Student: The target is an HPt domain-containing protein from Pseudoalteromonas, possibly just one domain of it: MEDMVIDEDALLGMKSLLGEHFNDTLDFCYNEFDRLNQELKQTINNDNESAIRHAHSLKSNATQFGALSLAEMAKNVEHSLNKGNLDEALTYAALLQTFIDKTKKEIDIWRINS

The starting design is an antibody Fv: VH: QVQLVQSGAEVKKPGASVKVSCKASGYSLTQVINHWVRQAPGQGLEWIGEFDLQEDYKNYNEKFKSKATMTVDTSTNTAYMELSSLRSEDTAVYYCASFVDVAPWLPRAYWGQGTLVTVSS VL: DIQMTQSPSSLSASVGDRVTITCSASSSVDSLYWYQQKPGKAPKLLIYDASRLASGVPSRFSGSGSGTDYTFTISSLQPEDIATYYCQQYSNDGYTFGQGTKVEIK

In silico complex, binder last:
Amino acid sequence: MEDMVIDEDALLGMKSLLGEHFNDTLDFCYNEFDRLNQELKQTINNDNESAIRHAHSLKSNATQFGALSLAEMAKNVEHSLNKGNLDEALTYAALLQTFIDKTKKEIDIWRINS
Amino acid sequence: QVQLVQSGAEVKKPGASVKVSCKASGYSLTQVINHWVRQAPGQGLEWIGEFDLQEDYKNYNEKFKSKATMTVDTSTNTAYMELSSLRSEDTAVYYCASFVDVAPWLPRAYWGQGTLVTVSS
Amino acid sequence: DIQMTQSPSSLSASVGDRVTITCSASSSVDSLYWYQQKPGKAPKLLIYDASRLASGVPSRFSGSGSGTDYTFTISSLQPEDIATYYCQQYSNDGYTFGQGTKVEIK
Repeated sequence: MEDMVIDEDALLGMKSLLGEHFNDTLDFCYNEFDRLNQELKQTINNDNESAIRHAHSLKSNATQFGALSLAEMAKNVEHSLNKGNLDEALTYAALLQTFIDKTKKEIDIWRINS
Repeated sequence: QVQLVQSGAEVKKPGASVKVSCKASGYSLTQVINHWVRQAPGQGLEWIGEFDLQEDYKNYNEKFKSKATMTVDTSTNTAYMELSSLRSEDTAVYYCASFVDVAPWLPRAYWGQGTLVTVSS
Repeated sequence: DIQMTQSPSSLSASVGDRVTITCSASSSVDSLYWYQQKPGKAPKLLIYDASRLASGVPSRFSGSGSGTDYTFTISSLQPEDIATYYCQQYSNDGYTFGQGTKVEIK
């Protein structure tokens, strides 16, 4: 339903930096999105510092590949955890997997059409 | 076209300051870890520091903490390194570099052409 | 501070020779890199993580080692390999270069 905001200039920048290894690295990044979200879910209720680090890493990885909507959602989780507002953080974190899945689809559309 | 283009050579007197620029093209400096390295004439490479904009993280070689200041202007996609209180032993070629470290099997490094800073009375 | 000692400081060899350079760290390092620097040019990354070839680097270059002792090899020296070679460590203390090894053709 909602389109993910994708920064195509960031994707082109990464493609230029990575050359022939861009697609394999992007696939690694997709797996990192899933891994970091899983680690965030495992820690969000019992290890606030680790949860903050996982949300931060998800935001950073998403930003590097132009996944702006995903990065914003991860930023919201990180910010809520830094404020000590766990209920707010859980609300945002519940959306992360949906944003990840849609982000992968939107970037794959860009890959095909580019 | 990935490219790092540095400012031209500088001649300075002892006690002065210099600011070396490094403009990136083809990517954003927010996508890389920015490094500065120097090489005195006829000598080896010496690491000055690194600057990760996404993490708001700077790490300087202890030798340079009171000498060098690294900044980045994201609006012009240009990295800067300022050297203060210049002495003759600061005479060197100064390099900027961009390190890409997004996957464990594929670090990449891109270097500027170098900027000669000469400090003489 | 981790110190990196390269050996030899210079060498002269013939085209086709096997060239070996060693790098010793004063204590264990996390990652080790090898760079090539040709006269008047910026360094070029050849080897990362001690033994892995950077993209586009010819297979005659190789690296090995772990902990404190590392080796860089050119299996068959070519004229274009005239350069100075540097090891570089990464650890919690930051980055440190070795002093370099100048490679020349006889």

How does it sit?

Tutor: The structures and outcomes here are all computed, not measured. Numbering runs sequentially along each chain; binder residues carry VH or VL, and the rest are the target's.

VH grips a largely helical surface. VH Val2, Tyr27, Val32, Val100 and Tyr110 surround Leu17. The tip of CDR-H3 lies against Phe28, while CDR-H2 hydrogen-bonds to His56 and Ser60.

Student: What does VH E55Q + R108F do?

Tutor: It gives a poorer predicted binder. In CDR-H2, VH Glu55 hydrogen-bonds to His56 and Ser60, whereas neutral glutamine only grazes them. In CDR-H3, VH Arg108 brushes Leu17 through His21, and phenylalanine finds no lasting contact. The lost bonds may matter, but neither change is isolated.

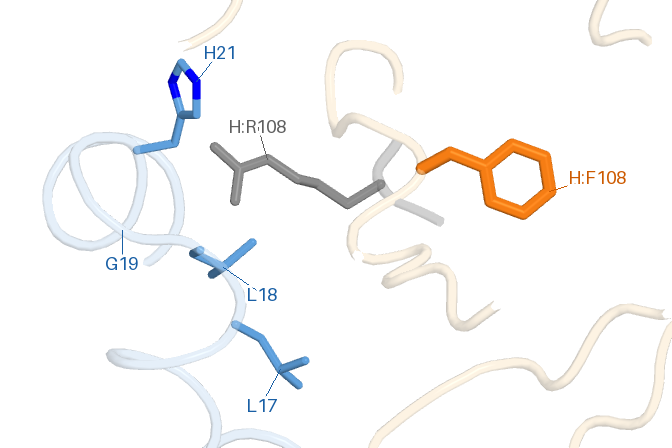
VH R108F beside Leu17, Leu18, Gly19 and His21, with the old side chain gray, the new orange and target residues blue. Here and below, any dashes link polar atoms that lie close in one sampled model; some don't hold up in repeat predictions, and the text doesn't count them.

Student: And VH Y27R + V102F + Y110G?

Tutor: That is a far poorer predicted binder, with no reliable placement on the target. The changes remove aromatic rings from around Leu17 and enlarge VH Val102, which nestles among Met14, Leu18, Thr25, Gln64 and Phe65. Crowding there is possible, though only a guess.

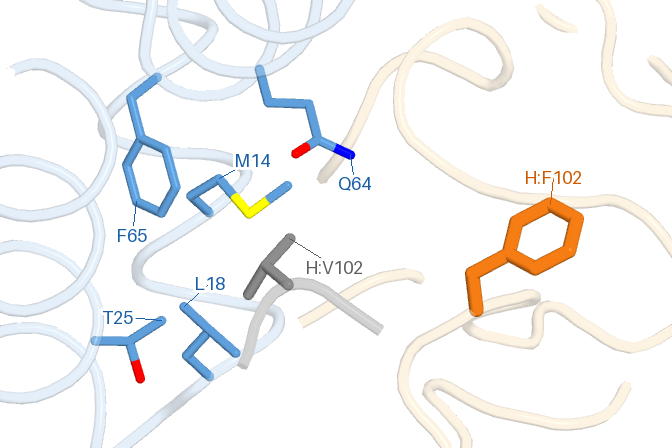
VH V102F laid onto the reference pose, with Met14, Leu18, Thr25, Gln64 and Phe65.

Student: What about VH P104L + Y110L?

Tutor: The predicted binder is poorer. VH Pro104 rests on Phe28, and VH Tyr110 both packs against Leu17 and hydrogen-bonds to its backbone. Neither leucine keeps a stable contact, and neighbors trade contacts around Met14 and Leu18. Hydrophobicity alone seems insufficient.

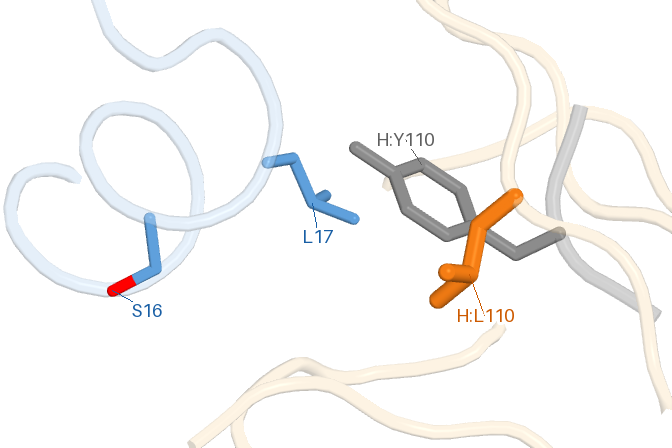
VH Y110L with Ser16 and Leu17.

Student: How does VH G26D + Y27L + V102F fare?

Tutor: It is a much poorer predicted binder, and its pose is uncertain. In CDR-H1, VH Gly26 skirts Gly13 and Ser16, while VH Tyr27 covers Gly13 and Leu17. Adding charge, losing the ring or enlarging VH Val102 could each be responsible.

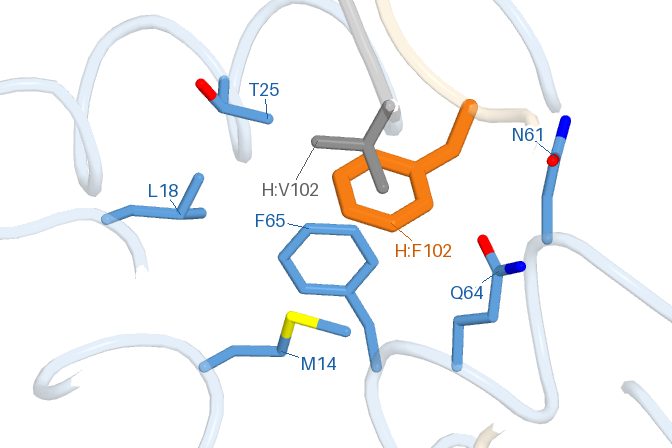
VH V102F among Met14, Leu18, Thr25, Asn61, Gln64 and Phe65.

Student: What comes of VH Q54Y + V100L + P104W?

Tutor: A poorer predicted binder. VH Tyr54 exchanges glutamine's bond to the Ser60 backbone for one to Thr63. VH Leu100 extends beyond Leu17 to Met14 and Leu18, and VH Trp104 adds Glu32 to Phe28. However, VH Glu55 stops packing on His56. Broader contact need not mean better fit.

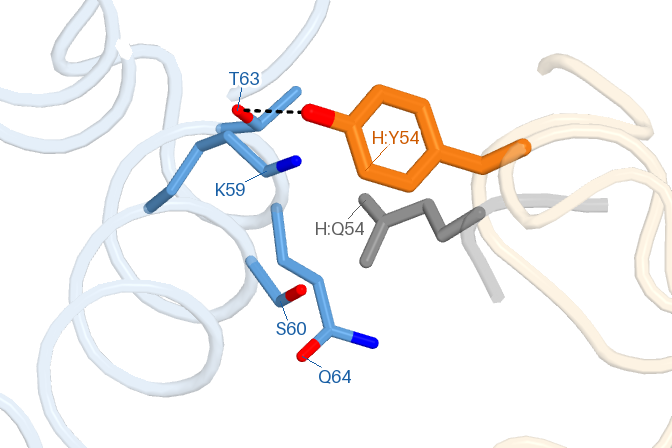
VH Q54Y with Lys59, Ser60, Thr63 and Gln64.

Student: And VH Y27M + L106M + Y110N?

Tutor: This predicted binder is far poorer and has no trustworthy pose. The tyrosines flanking Leu17 are replaced, as is VH Leu106, which leans on His21. Flexible methionine and small, polar asparagine may be weak substitutes for flat rings.

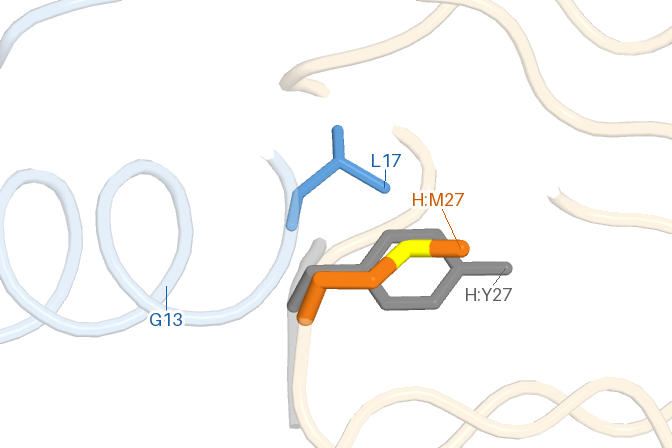
VH Y27M with Gly13 and Leu17.

Student: What about VH Y27V + L106T + VL S55T?

Tutor: It makes a far poorer predicted binder, without a dependable pose. The side chains facing Leu17 and His21 shrink, while VL Ser55, in CDR-L2 near Glu20 and His21, gains a methyl group. Every replacement of VH Tyr27 so far accompanies a lost pose, though never as the sole change.

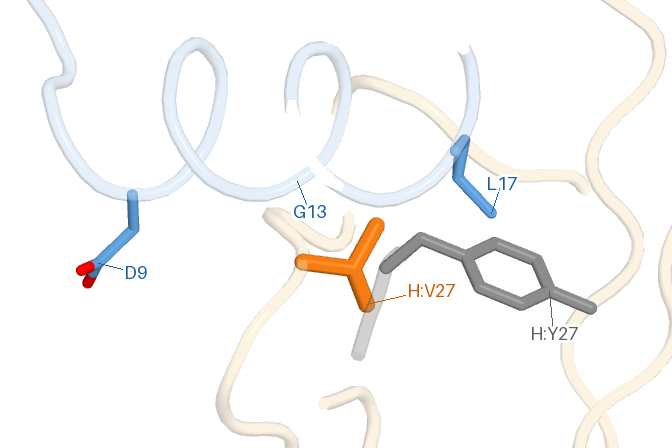
VH Y27V with Asp9, Gly13 and Leu17.

Student: What does VH Q54N + V102A give?

Tutor: A better predicted binder, which becomes the reference. VH Asn54 keeps the bond to the Ser60 backbone but lets go of Thr63. VH Ala102 retains only Phe65 from valine's surroundings. Shorter side chains may let the loops settle more comfortably, though neither earns individual credit.

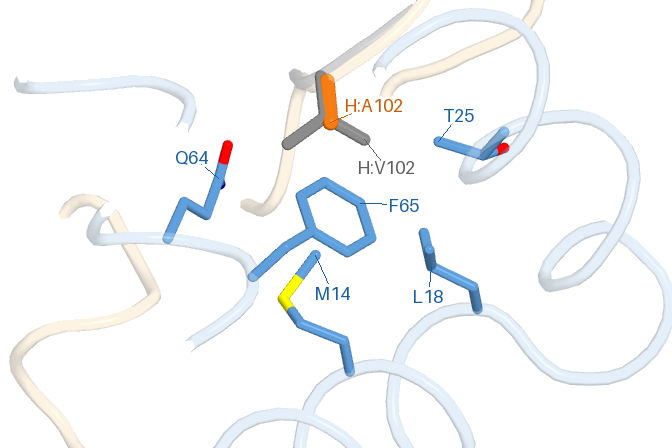
VH V102A with Met14, Leu18, Thr25, Gln64 and Phe65.

Student: From there, what of VH N54Y + R108Y + Y110R?

Tutor: The result is a poorer predicted binder. VH Tyr54 reaches Lys59, Ser60 and Thr63 but gives up the Ser60 backbone bond. In this reference, VH Arg108 bonds to the Leu18 backbone; tyrosine there holds nothing steadily. VH Arg110 scarcely meets Leu17, losing tyrosine's packing and bond. These backbone anchors probably matter.

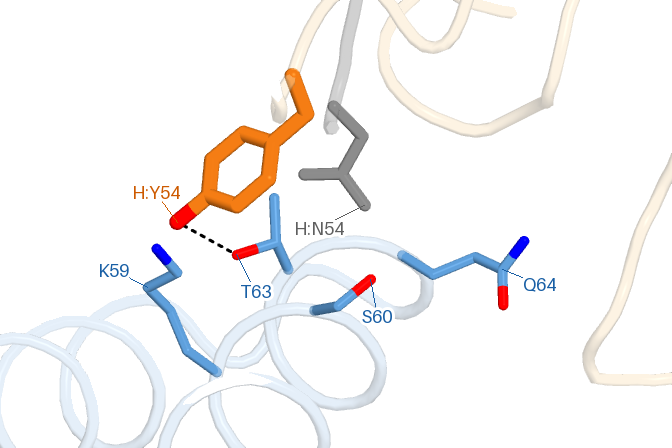
VH N54Y with Lys59, Ser60, Thr63 and Gln64.

Student: And VH Q31L + D101Q?

Tutor: That pair is a far poorer predicted binder. In CDR-H1, VH Gln31 bonds to the Ala10 backbone, packs on Met14 and bonds through its own backbone to Gln64. Leucine loses those bonds but spreads over Ala10, Gly13, Met14, Leu17 and Gln64. In CDR-H3, VH Asp101 has no lasting contact, and glutamine just brushes Gln64. The contacts hardly explain so large a drop.

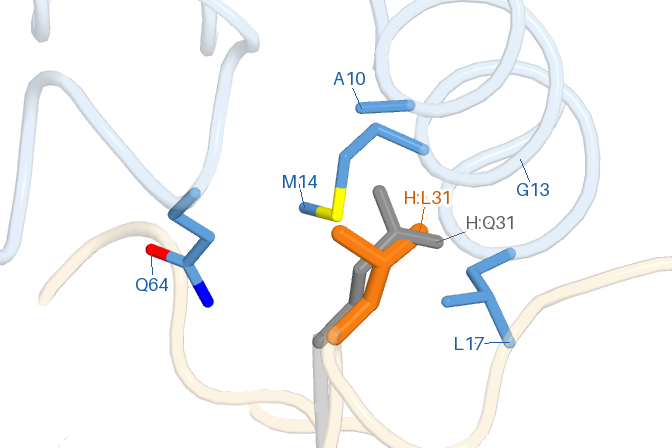
VH Q31L with Ala10, Gly13, Met14, Leu17 and Gln64.

Student: How about VH Q31L + P107L?

Tutor: This is a better predicted binder and the new reference. VH Leu31 covers the same largely nonpolar patch, now keeping its backbone bond to Gln64. Neither proline nor leucine at VH 107 touches the target consistently, so any effect may come through CDR-H3's shape. Leucine's value at VH 31 seems to depend on its company.

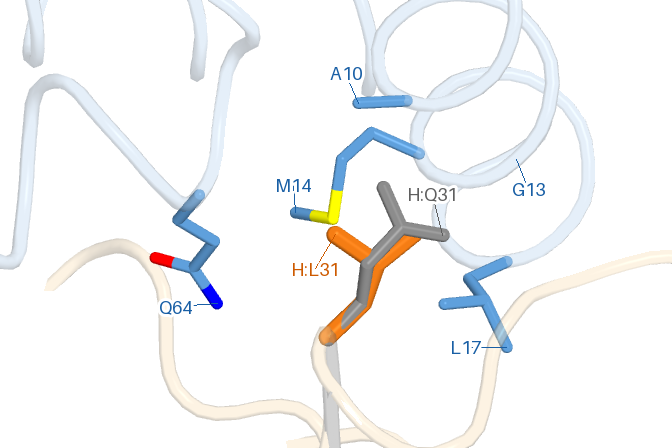
VH Q31L against Ala10, Gly13, Met14, Leu17 and Gln64.

Student: What happens with VH D101Q + VL S31K + D93G?

Tutor: We get a better predicted binder, and the reference takes on these changes. VH 101 only grazes Gln64 before and after, and the VL positions, in CDR-L1 and CDR-L3, make no sustained contact. VH Val100 gains Met14. The added positive net charge might suit this acidic target, but the cause is unclear, especially given the earlier result with VH D101Q.

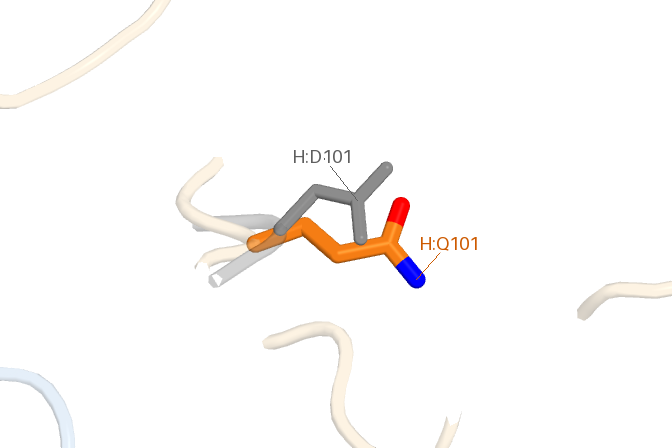
VH D101Q, with no target residue close enough to draw.

Student: And VH A102I + A103V + P104I?

Tutor: They yield a much poorer predicted binder. VH Ile102 adds Met14, Thr25 and Gln64 to Phe65, and VH Val103 stays on Phe28. But VH Ile104 loses proline's hold on Phe28, and VH Leu31 loses its Gln64 bond. Branched side chains may crowd or reshape the loop tip.

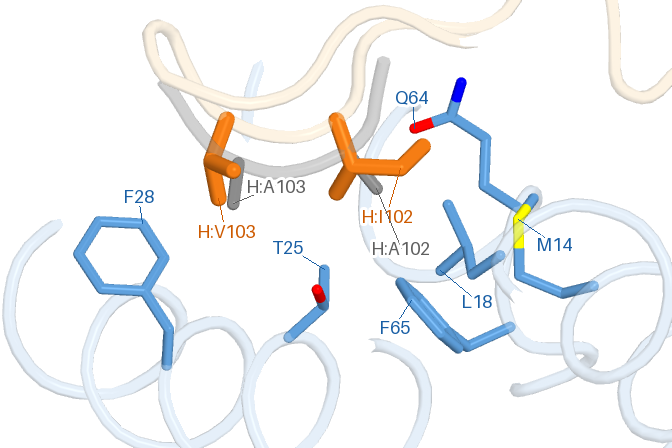
VH A102I + A103V with Met14, Leu18, Thr25, Phe28, Gln64 and Phe65.

Student: What about VH V100L + R108F?

Tutor: It is a far poorer predicted binder. VH Leu100 touches Met14 and Leu17, as valine does. VH Phe108 packs on Leu18 and His21 but cannot supply arginine's hydrogen bonds to the Leu17 and Leu18 backbone. CDR-H1 also loosens around Ala10, Gly13 and Leu17. Either lost bonds or added bulk could contribute.

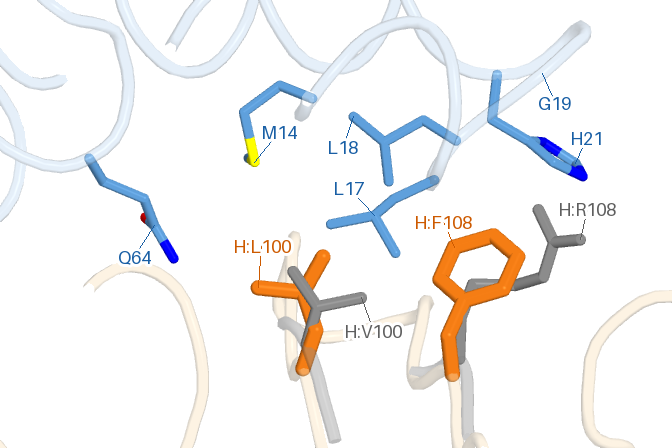
VH V100L + R108F with Met14, Leu17, Leu18, Gly19, His21 and Gln64.

Student: Which design is best overall?

Tutor: The one carrying VH Q31L + Q54N + D101Q + V102A + P107L and VL S31K + D93G: VH: QVQLVQSGAEVKKPGASVKVSCKASGYSLTLVINHWVRQAPGQGLEWIGEFDLNEDYKNYNEKFKSKATMTVDTSTNTAYMELSSLRSEDTAVYYCASFVQAAPWLLRAYWGQGTLVTVSS VL: DIQMTQSPSSLSASVGDRVTITCSASSSVDKLYWYQQKPGKAPKLLIYDASRLASGVPSRFSGSGSGTDYTFTISSLQPEDIATYYCQQYSNGGYTFGQGTKVEIK

It is a far better predicted binder than the start, with a confidently modelled interface.

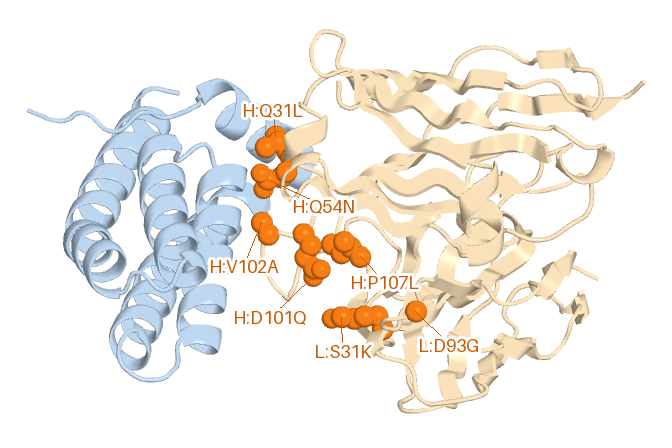
The whole final complex, with the target pale blue, the binder pale orange and side chains differing from the start as orange spheres.

Student: So what does this target want?

Tutor: The predictions favor a hydrophobic collar around Leu17, formed by VH Val2, Tyr27, Leu31, Val32, Val100 and Tyr110, with VH Arg108 and Tyr110 bonding to the backbone there. They favor compact VH Ala102 against Phe65, VH Ala103, Pro104 and Trp105 on Phe28, and VH Leu106 against Leu18 and His21. The polar edges suit VH Glu55 at His56 and Ser60, short VH Asn54 by Thr63, and VL Ser55 at His21.

They disfavor replacing the tyrosines around Leu17 or VH Pro104, putting aromatics at VH 54 or 108, and enlarging VH 100 or 102. Because changes always come in groups, each preference is an inference.